Interviewer: The target is a YopX protein domain-containing protein from Thalassavirus, possibly just one domain of it: MKNFECVITSTQPDKYGNVITKEALEKFVGQSKHVYNSFDFSKPPVGMVQHTEIKGDMLIGRGTICDEFLEINDAFFVAPSFLIIKEGEENGHSVYEELEVMDYGLVLDHSDECATPIKEIK

The starting nanobody, numbered sequentially along its chain, is: QVQLQESGGGLVQPGGSLRLSCAASGSISGILLMGWYRQPPGKQREWVATITMQGKLLYADSVKGRFAISRDNAKNTVYLQMNDLKPEDTAVYYCNARLPYPRSWGQGTQVTVSS

Designer: Every structure and outcome here is computed, and none is confirmed by experiment.

Interviewer: The first step changes R to Q at position 103, in the binder's CDR3. The arginine lies against target I84, forms a salt bridge with E87 and hydrogen-bonds to S94. Would you keep the variant or drop it?

Designer: Keep it; predicted binding improves greatly, and it becomes the parent. Glutamine retains only a hydrogen bond to E87. A shorter, neutral side chain may fit more easily, but the contacts don't explain the gain.

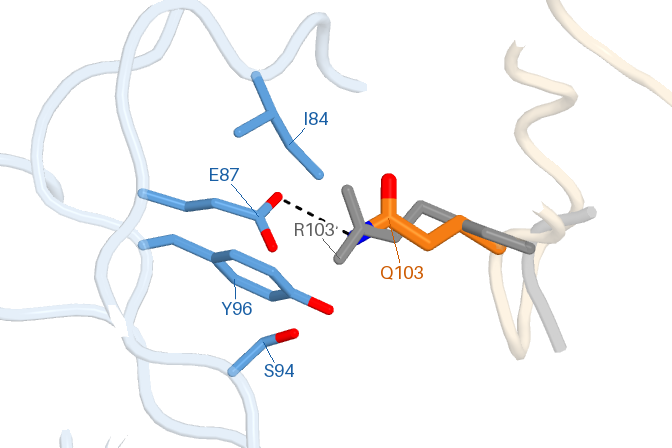
R to Q at position 103 beside target I84, E87 and S94, with the old side chain gray, the new one orange and the target blue. Only one of the repeated predictions is pictured each time, with dashes for its possible hydrogen bonds; the description keeps to bonds found in a majority of the models.

Interviewer: Next come T to L at position 50, in CDR2, and Y to A at position 101, in CDR3. The threonine touches target L83; the tyrosine contacts D14, Y16 and S111 and hydrogen-bonds to N18. Explain what the pair does.

Designer: It severely impairs predicted binding, and no reliable placement emerges. Crowding at 50 or losing the ring at 101 could be responsible.

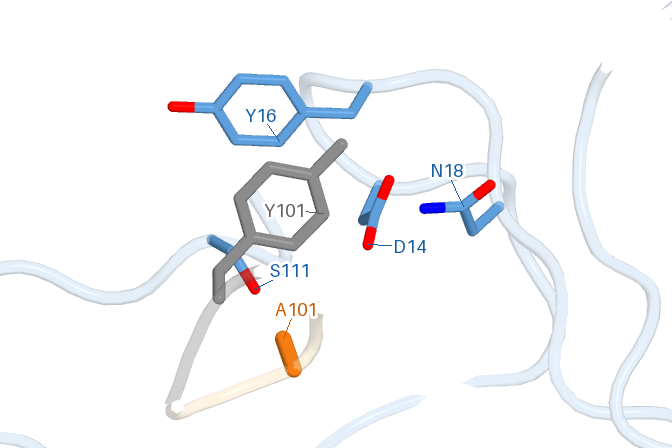
Y to A at position 101, overlaid on the parent's pose, near target D14, Y16, N18 and S111.

Interviewer: Take L to A at position 32, in CDR1, with T to S at position 50. The old residues touch target F39 and L83, respectively. Would dropping this variant mean missing a better binder?

Designer: No, drop it; predicted binding declines steeply. Alanine meets target F41 instead, and serine only grazes L83. Both remove nonpolar surface, so either might be costly.

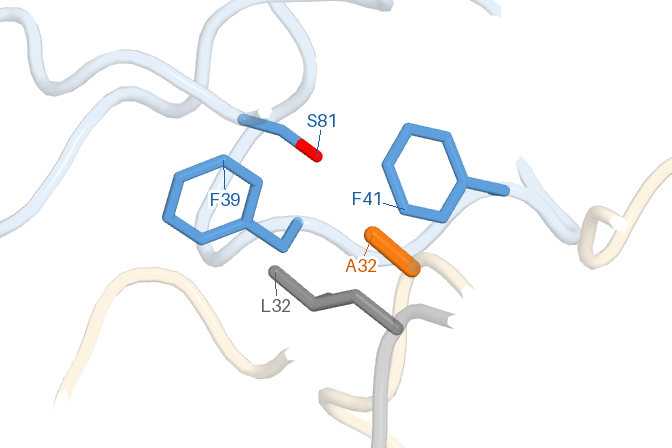
L to A at position 32, with target F39, F41 and S81.

Interviewer: In CDR2, the binder's L58 rests on target M102. Does L to F at position 58 make it less effective?

Designer: Yes, far less effective in the prediction, with no dependable bound arrangement. The rigid ring may not fit where leucine does.

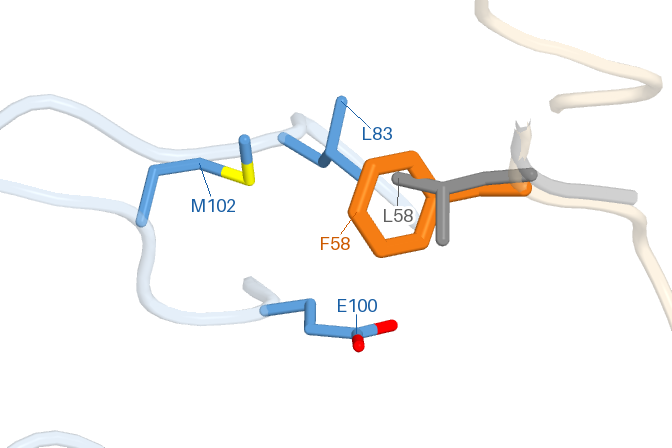
L to F at position 58, with target L83, E100 and M102.

Interviewer: R98, in CDR3, hydrogen-bonds to the backbone of target F82 and lies along F82 and I84. Might R to Y at position 98 weaken the binder?

Designer: Yes, it is predicted to be much weaker, and its placement becomes uncertain. Tyrosine probably cannot reproduce arginine's flexible reach to that backbone.

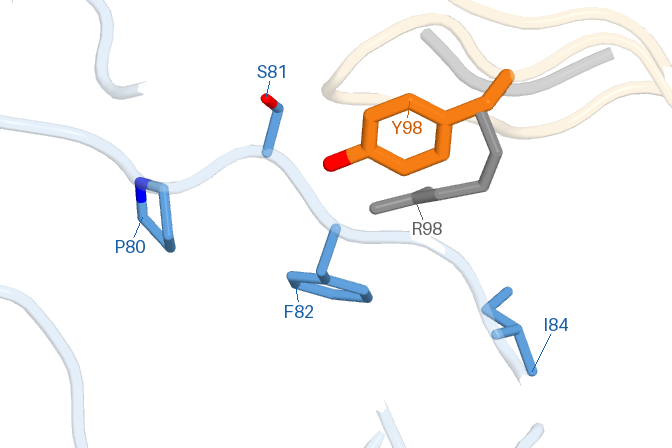
R to Y at position 98, with target P80, S81, F82 and I84.

Interviewer: L33, in CDR1, contacts target L83 and M102. Before I order L to M at position 33, does it hurt binding?

Designer: No, it helps predicted binding greatly and becomes the parent. Methionine settles against target F82 and L83, perhaps because an unbranched chain follows the strand more closely. Binder L32 also reaches target S81, while binder Q54 and Y101 gain hydrogen bonds to D103 and T9, respectively.

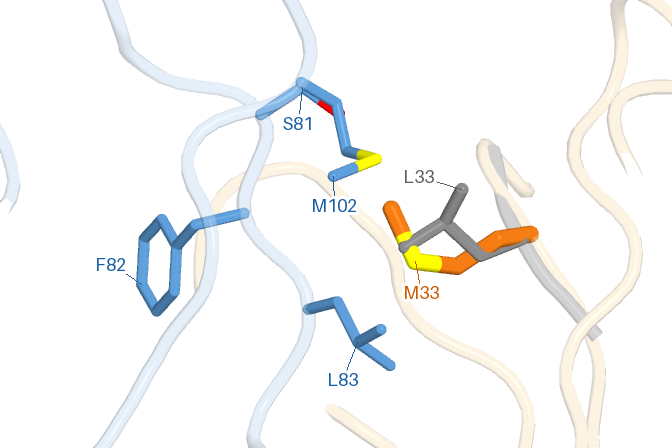
L to M at position 33, with target S81, F82, L83 and M102.

Interviewer: Now M to K at position 53 and Q to P at position 54, in CDR2. Both old residues touch target F41, and the glutamine has that bond to D103. Keep or drop?

Designer: Keep it; predicted binding improves, so both changes enter the parent. Both new residues still touch F41. The D103 bond goes, as does a salt bridge from binder R45 to target E87, but binder T52 now meets target M102 and binder L58 meets L83. Proline may stiffen the loop usefully, though neither change can be credited alone.

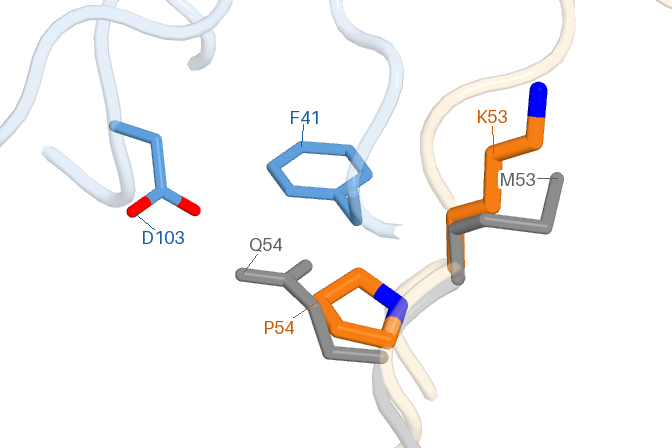
M to K at position 53 and Q to P at position 54, with target F41 and D103.

Interviewer: Binder L58 now touches both L83 and M102 on the target. What does L to Q at position 58 do?

Designer: It sharply impairs predicted binding. Glutamine keeps only M102, and binder T52 loses its contact there, although the R45 salt bridge returns. A polar amide probably suits this greasy patch poorly.

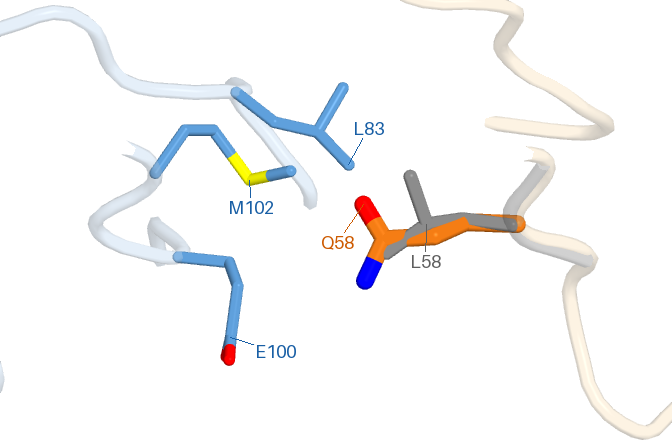
L to Q at position 58, with target L83, E100 and M102.

Interviewer: Consider P to D at position 54 with Y to A at position 101. Proline touches target F41; tyrosine hydrogen-bonds to T9 and nestles among D14, Y16, P80, F82, H110 and S111. Would skipping this pair cost me a better binder?

Designer: No, predicted binding falls a long way. Aspartate still touches F41 but sits near the target's negative D103, and alanine reaches only Y16. Charge repulsion and lost packing could both contribute.

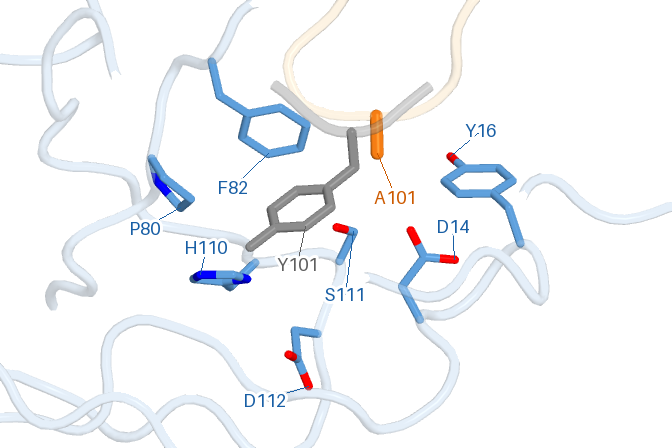
Y to A at position 101, with surrounding target residues including D14, Y16, F82 and H110.

Interviewer: Binder L32 lies against target F39 and S81. Does L to F at position 32 make binding less effective?

Designer: Yes, much less so in the prediction, which gives no trustworthy placement. Aromatic rings can pair well, but there may be too little room beside F39.

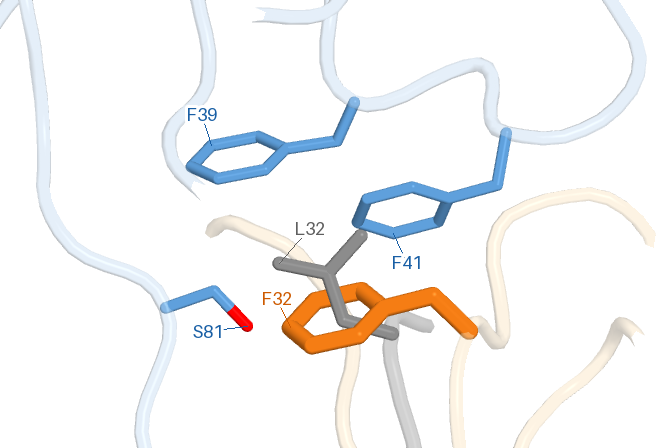
L to F at position 32, with target F39, F41 and S81.

Interviewer: I wonder about Y to K at position 101, replacing the ring that sits among target Y16, F82 and their neighbors. Is that a weaker binder?

Designer: Yes, far weaker by prediction. Lysine touches Y16 and forms a salt bridge with target D109, but loses tyrosine's other contacts. The charge pair apparently cannot replace a broad ring.

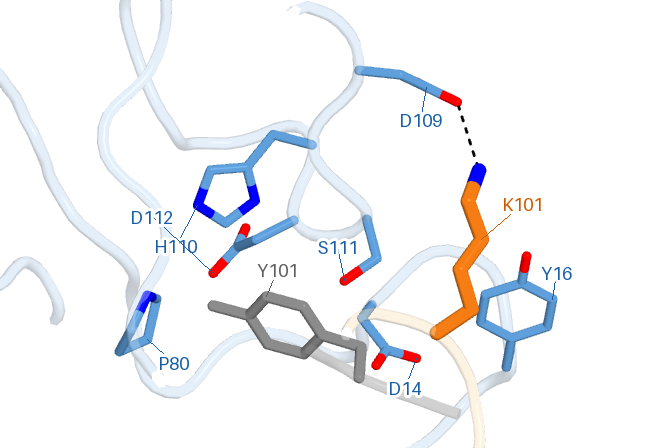
Y to K at position 101, with target residues including Y16, D109 and H110.

Interviewer: Binder M33 rests on target F82 and L83. Before M to F at position 33 goes on the order sheet, does it hurt?

Designer: Yes, predicted binding suffers badly. The ring touches target S81, F82 and M102 but leaves L83. Binder L32, T52 and L58 lose contacts, despite new hydrogen bonds from framework Q44. With methionine ahead of both leucine and phenylalanine, flexibility seems to matter more than bulk.

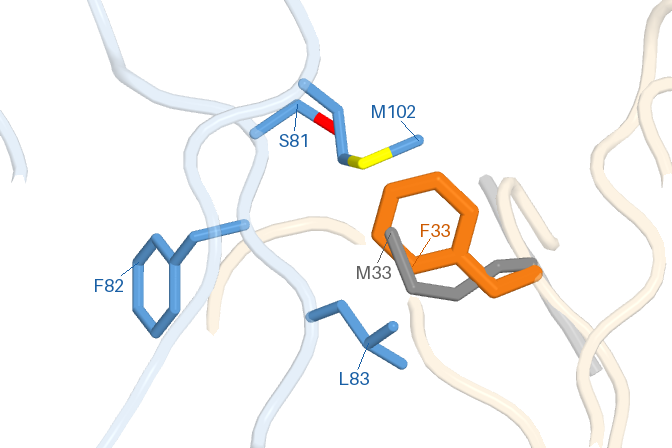
M to F at position 33, with target S81, F82, L83 and M102.

Interviewer: P100, in the binder's CDR3, touches target F39. Would you keep P to V at position 100?

Designer: Drop it; predicted binding suffers. Valine still touches F39, but binder L58 loses target L83. Proline may help hold the loop's shape, though the local contacts don't settle it.

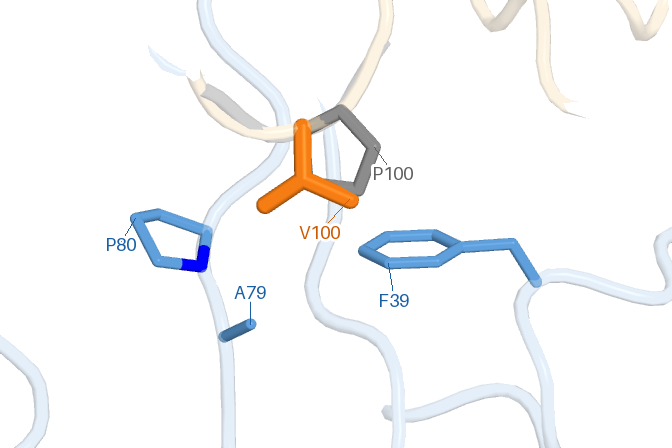
P to V at position 100, with target F39, A79 and P80.

Interviewer: Explain the effect of Y to P at position 101, where tyrosine bonds to target T9 and fills the space around Y16.

Designer: It impairs predicted binding. Proline touches only Y16, and binder L32, T52 and L58 each lose a contact. The tyrosine may help seat the whole nanobody.

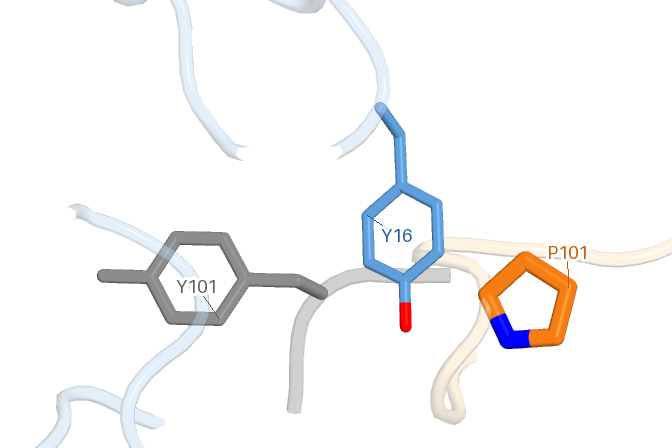
Y to P at position 101 beside target Y16, with the parent overlaid on the variant's pose.

Interviewer: I'm tempted to leave out L to K at position 32 with L to F at position 58. The first leucine touches target F39 and S81, the second L83 and M102. Would I miss a better binder?

Designer: No, predicted binding declines heavily, and no convincing complex forms. Phenylalanine at 58 already fares poorly alone on an earlier parent, so lysine's share is unclear.

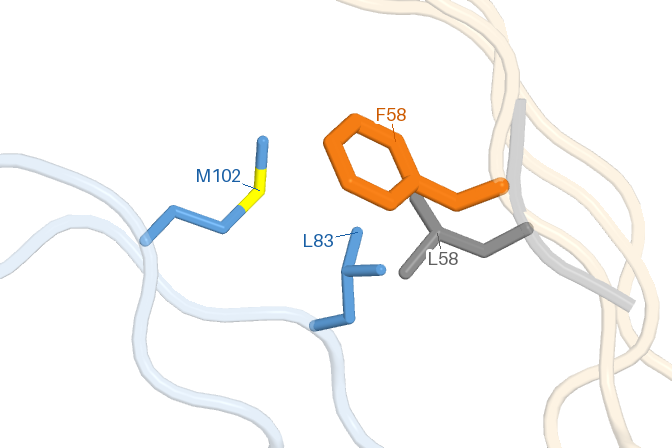
L to F at position 58, with target L83 and M102.

Interviewer: Does R to Q at position 98 make the binder less effective? That arginine contacts target F82 and I84 and bonds to the F82 backbone.

Designer: Yes, far less effective, as modelled. Glutamine keeps only I84, and binder M33 loses F82 too. Along with the tyrosine result, this suggests that arginine's length and hydrogen bond matter together.

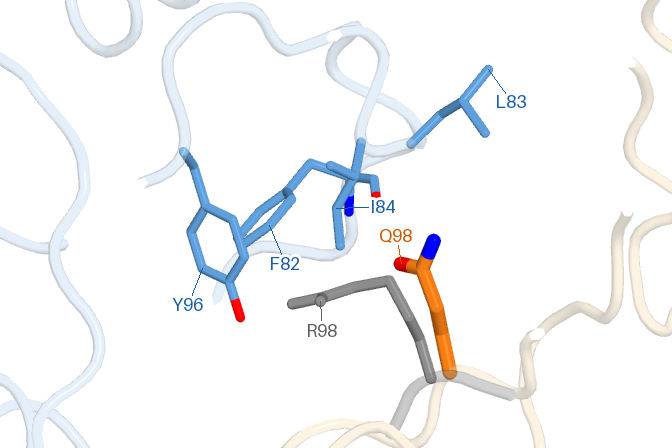
R to Q at position 98, with target F82, L83, I84 and Y96.

Interviewer: Could you tell me whether Y to H at position 101 weakens binding? It replaces the ring spanning target T9, Y16, F82 and H110.

Designer: Yes, the predicted weakening is large. Histidine touches and hydrogen-bonds to Y16 but loses the rest. Its smaller, more polar ring probably cannot span the site.

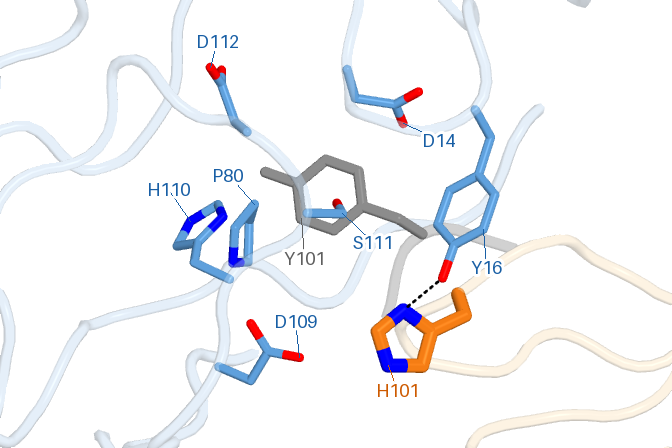
Y to H at position 101, with target residues including D14, Y16, P80 and H110.

Interviewer: Before I order Y to Q at position 101, giving up that same tyrosine beside target Y16 and F82, does it hurt?

Designer: Yes, predicted binding suffers. Glutamine retains only Y16, so lost coverage is again the likely cause. The contacts don't explain why glutamine and proline cost less than histidine or lysine.

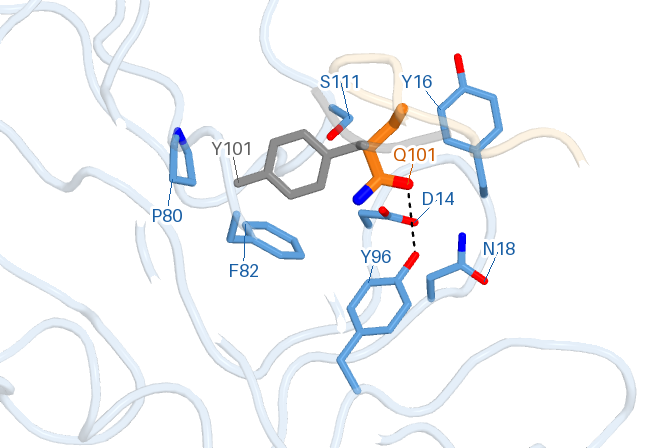
Y to Q at position 101, with target residues including D14, Y16, N18 and F82.

Interviewer: Take L to A at position 32, where leucine meets target F39 and S81, with L to Y at position 58, where it meets L83 and M102. Keep or drop?

Designer: Drop it; predicted binding suffers greatly, and the placement is unreliable. Too little side chain at 32, too much at 58, or both could explain it.

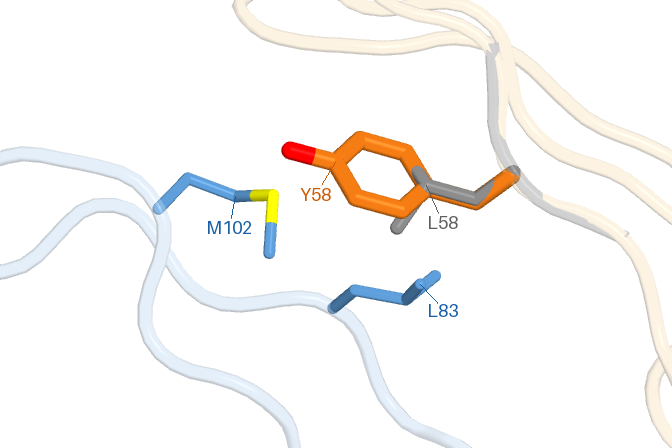
L to Y at position 58, overlaid on the parent's pose, with target L83 and M102.

Interviewer: Which design comes out best?

Designer: The one carrying M33, K53, P54 and Q103. Its interface is confidently modelled, and its predicted binding is far better than at the start: QVQLQESGGGLVQPGGSLRLSCAASGSISGILMMGWYRQPPGKQREWVATITKPGKLLYADSVKGRFAISRDNAKNTVYLQMNDLKPEDTAVYYCNARLPYPQSWGQGTQVTVSS

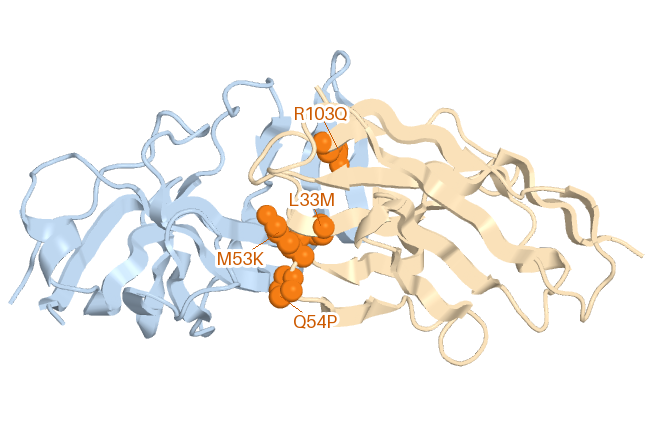
The whole final complex, with the target pale blue, the binder pale orange and side chains that differ from the start as orange spheres.

Interviewer: So what does this target want from a binder?

Designer: The predictions favor close nonpolar packing along the target strand from S81 to I85, secured by backbone hydrogen bonds. Binder R98 and framework Y37 supply those bonds, while W47 and T50 lie against L83; Y37 and W47 are never varied, and T50 only in pairs.

They favor flexible methionine at binder position 33, leucine at 32 against target F39, and leucine at 58 against L83 and M102. In CDR3, they prefer arginine at 98, proline at 100, tyrosine at 101 to fill the site around target Y16, and glutamine over arginine at 103. Lysine at 53 and proline at 54 are favored as a pair beside target F41.

They argue against aromatic rings at 32, 33, 58 or 98, a polar amide at 58 or 98, trading the tyrosine at 101 for a salt bridge, and possibly negative charge near target D103.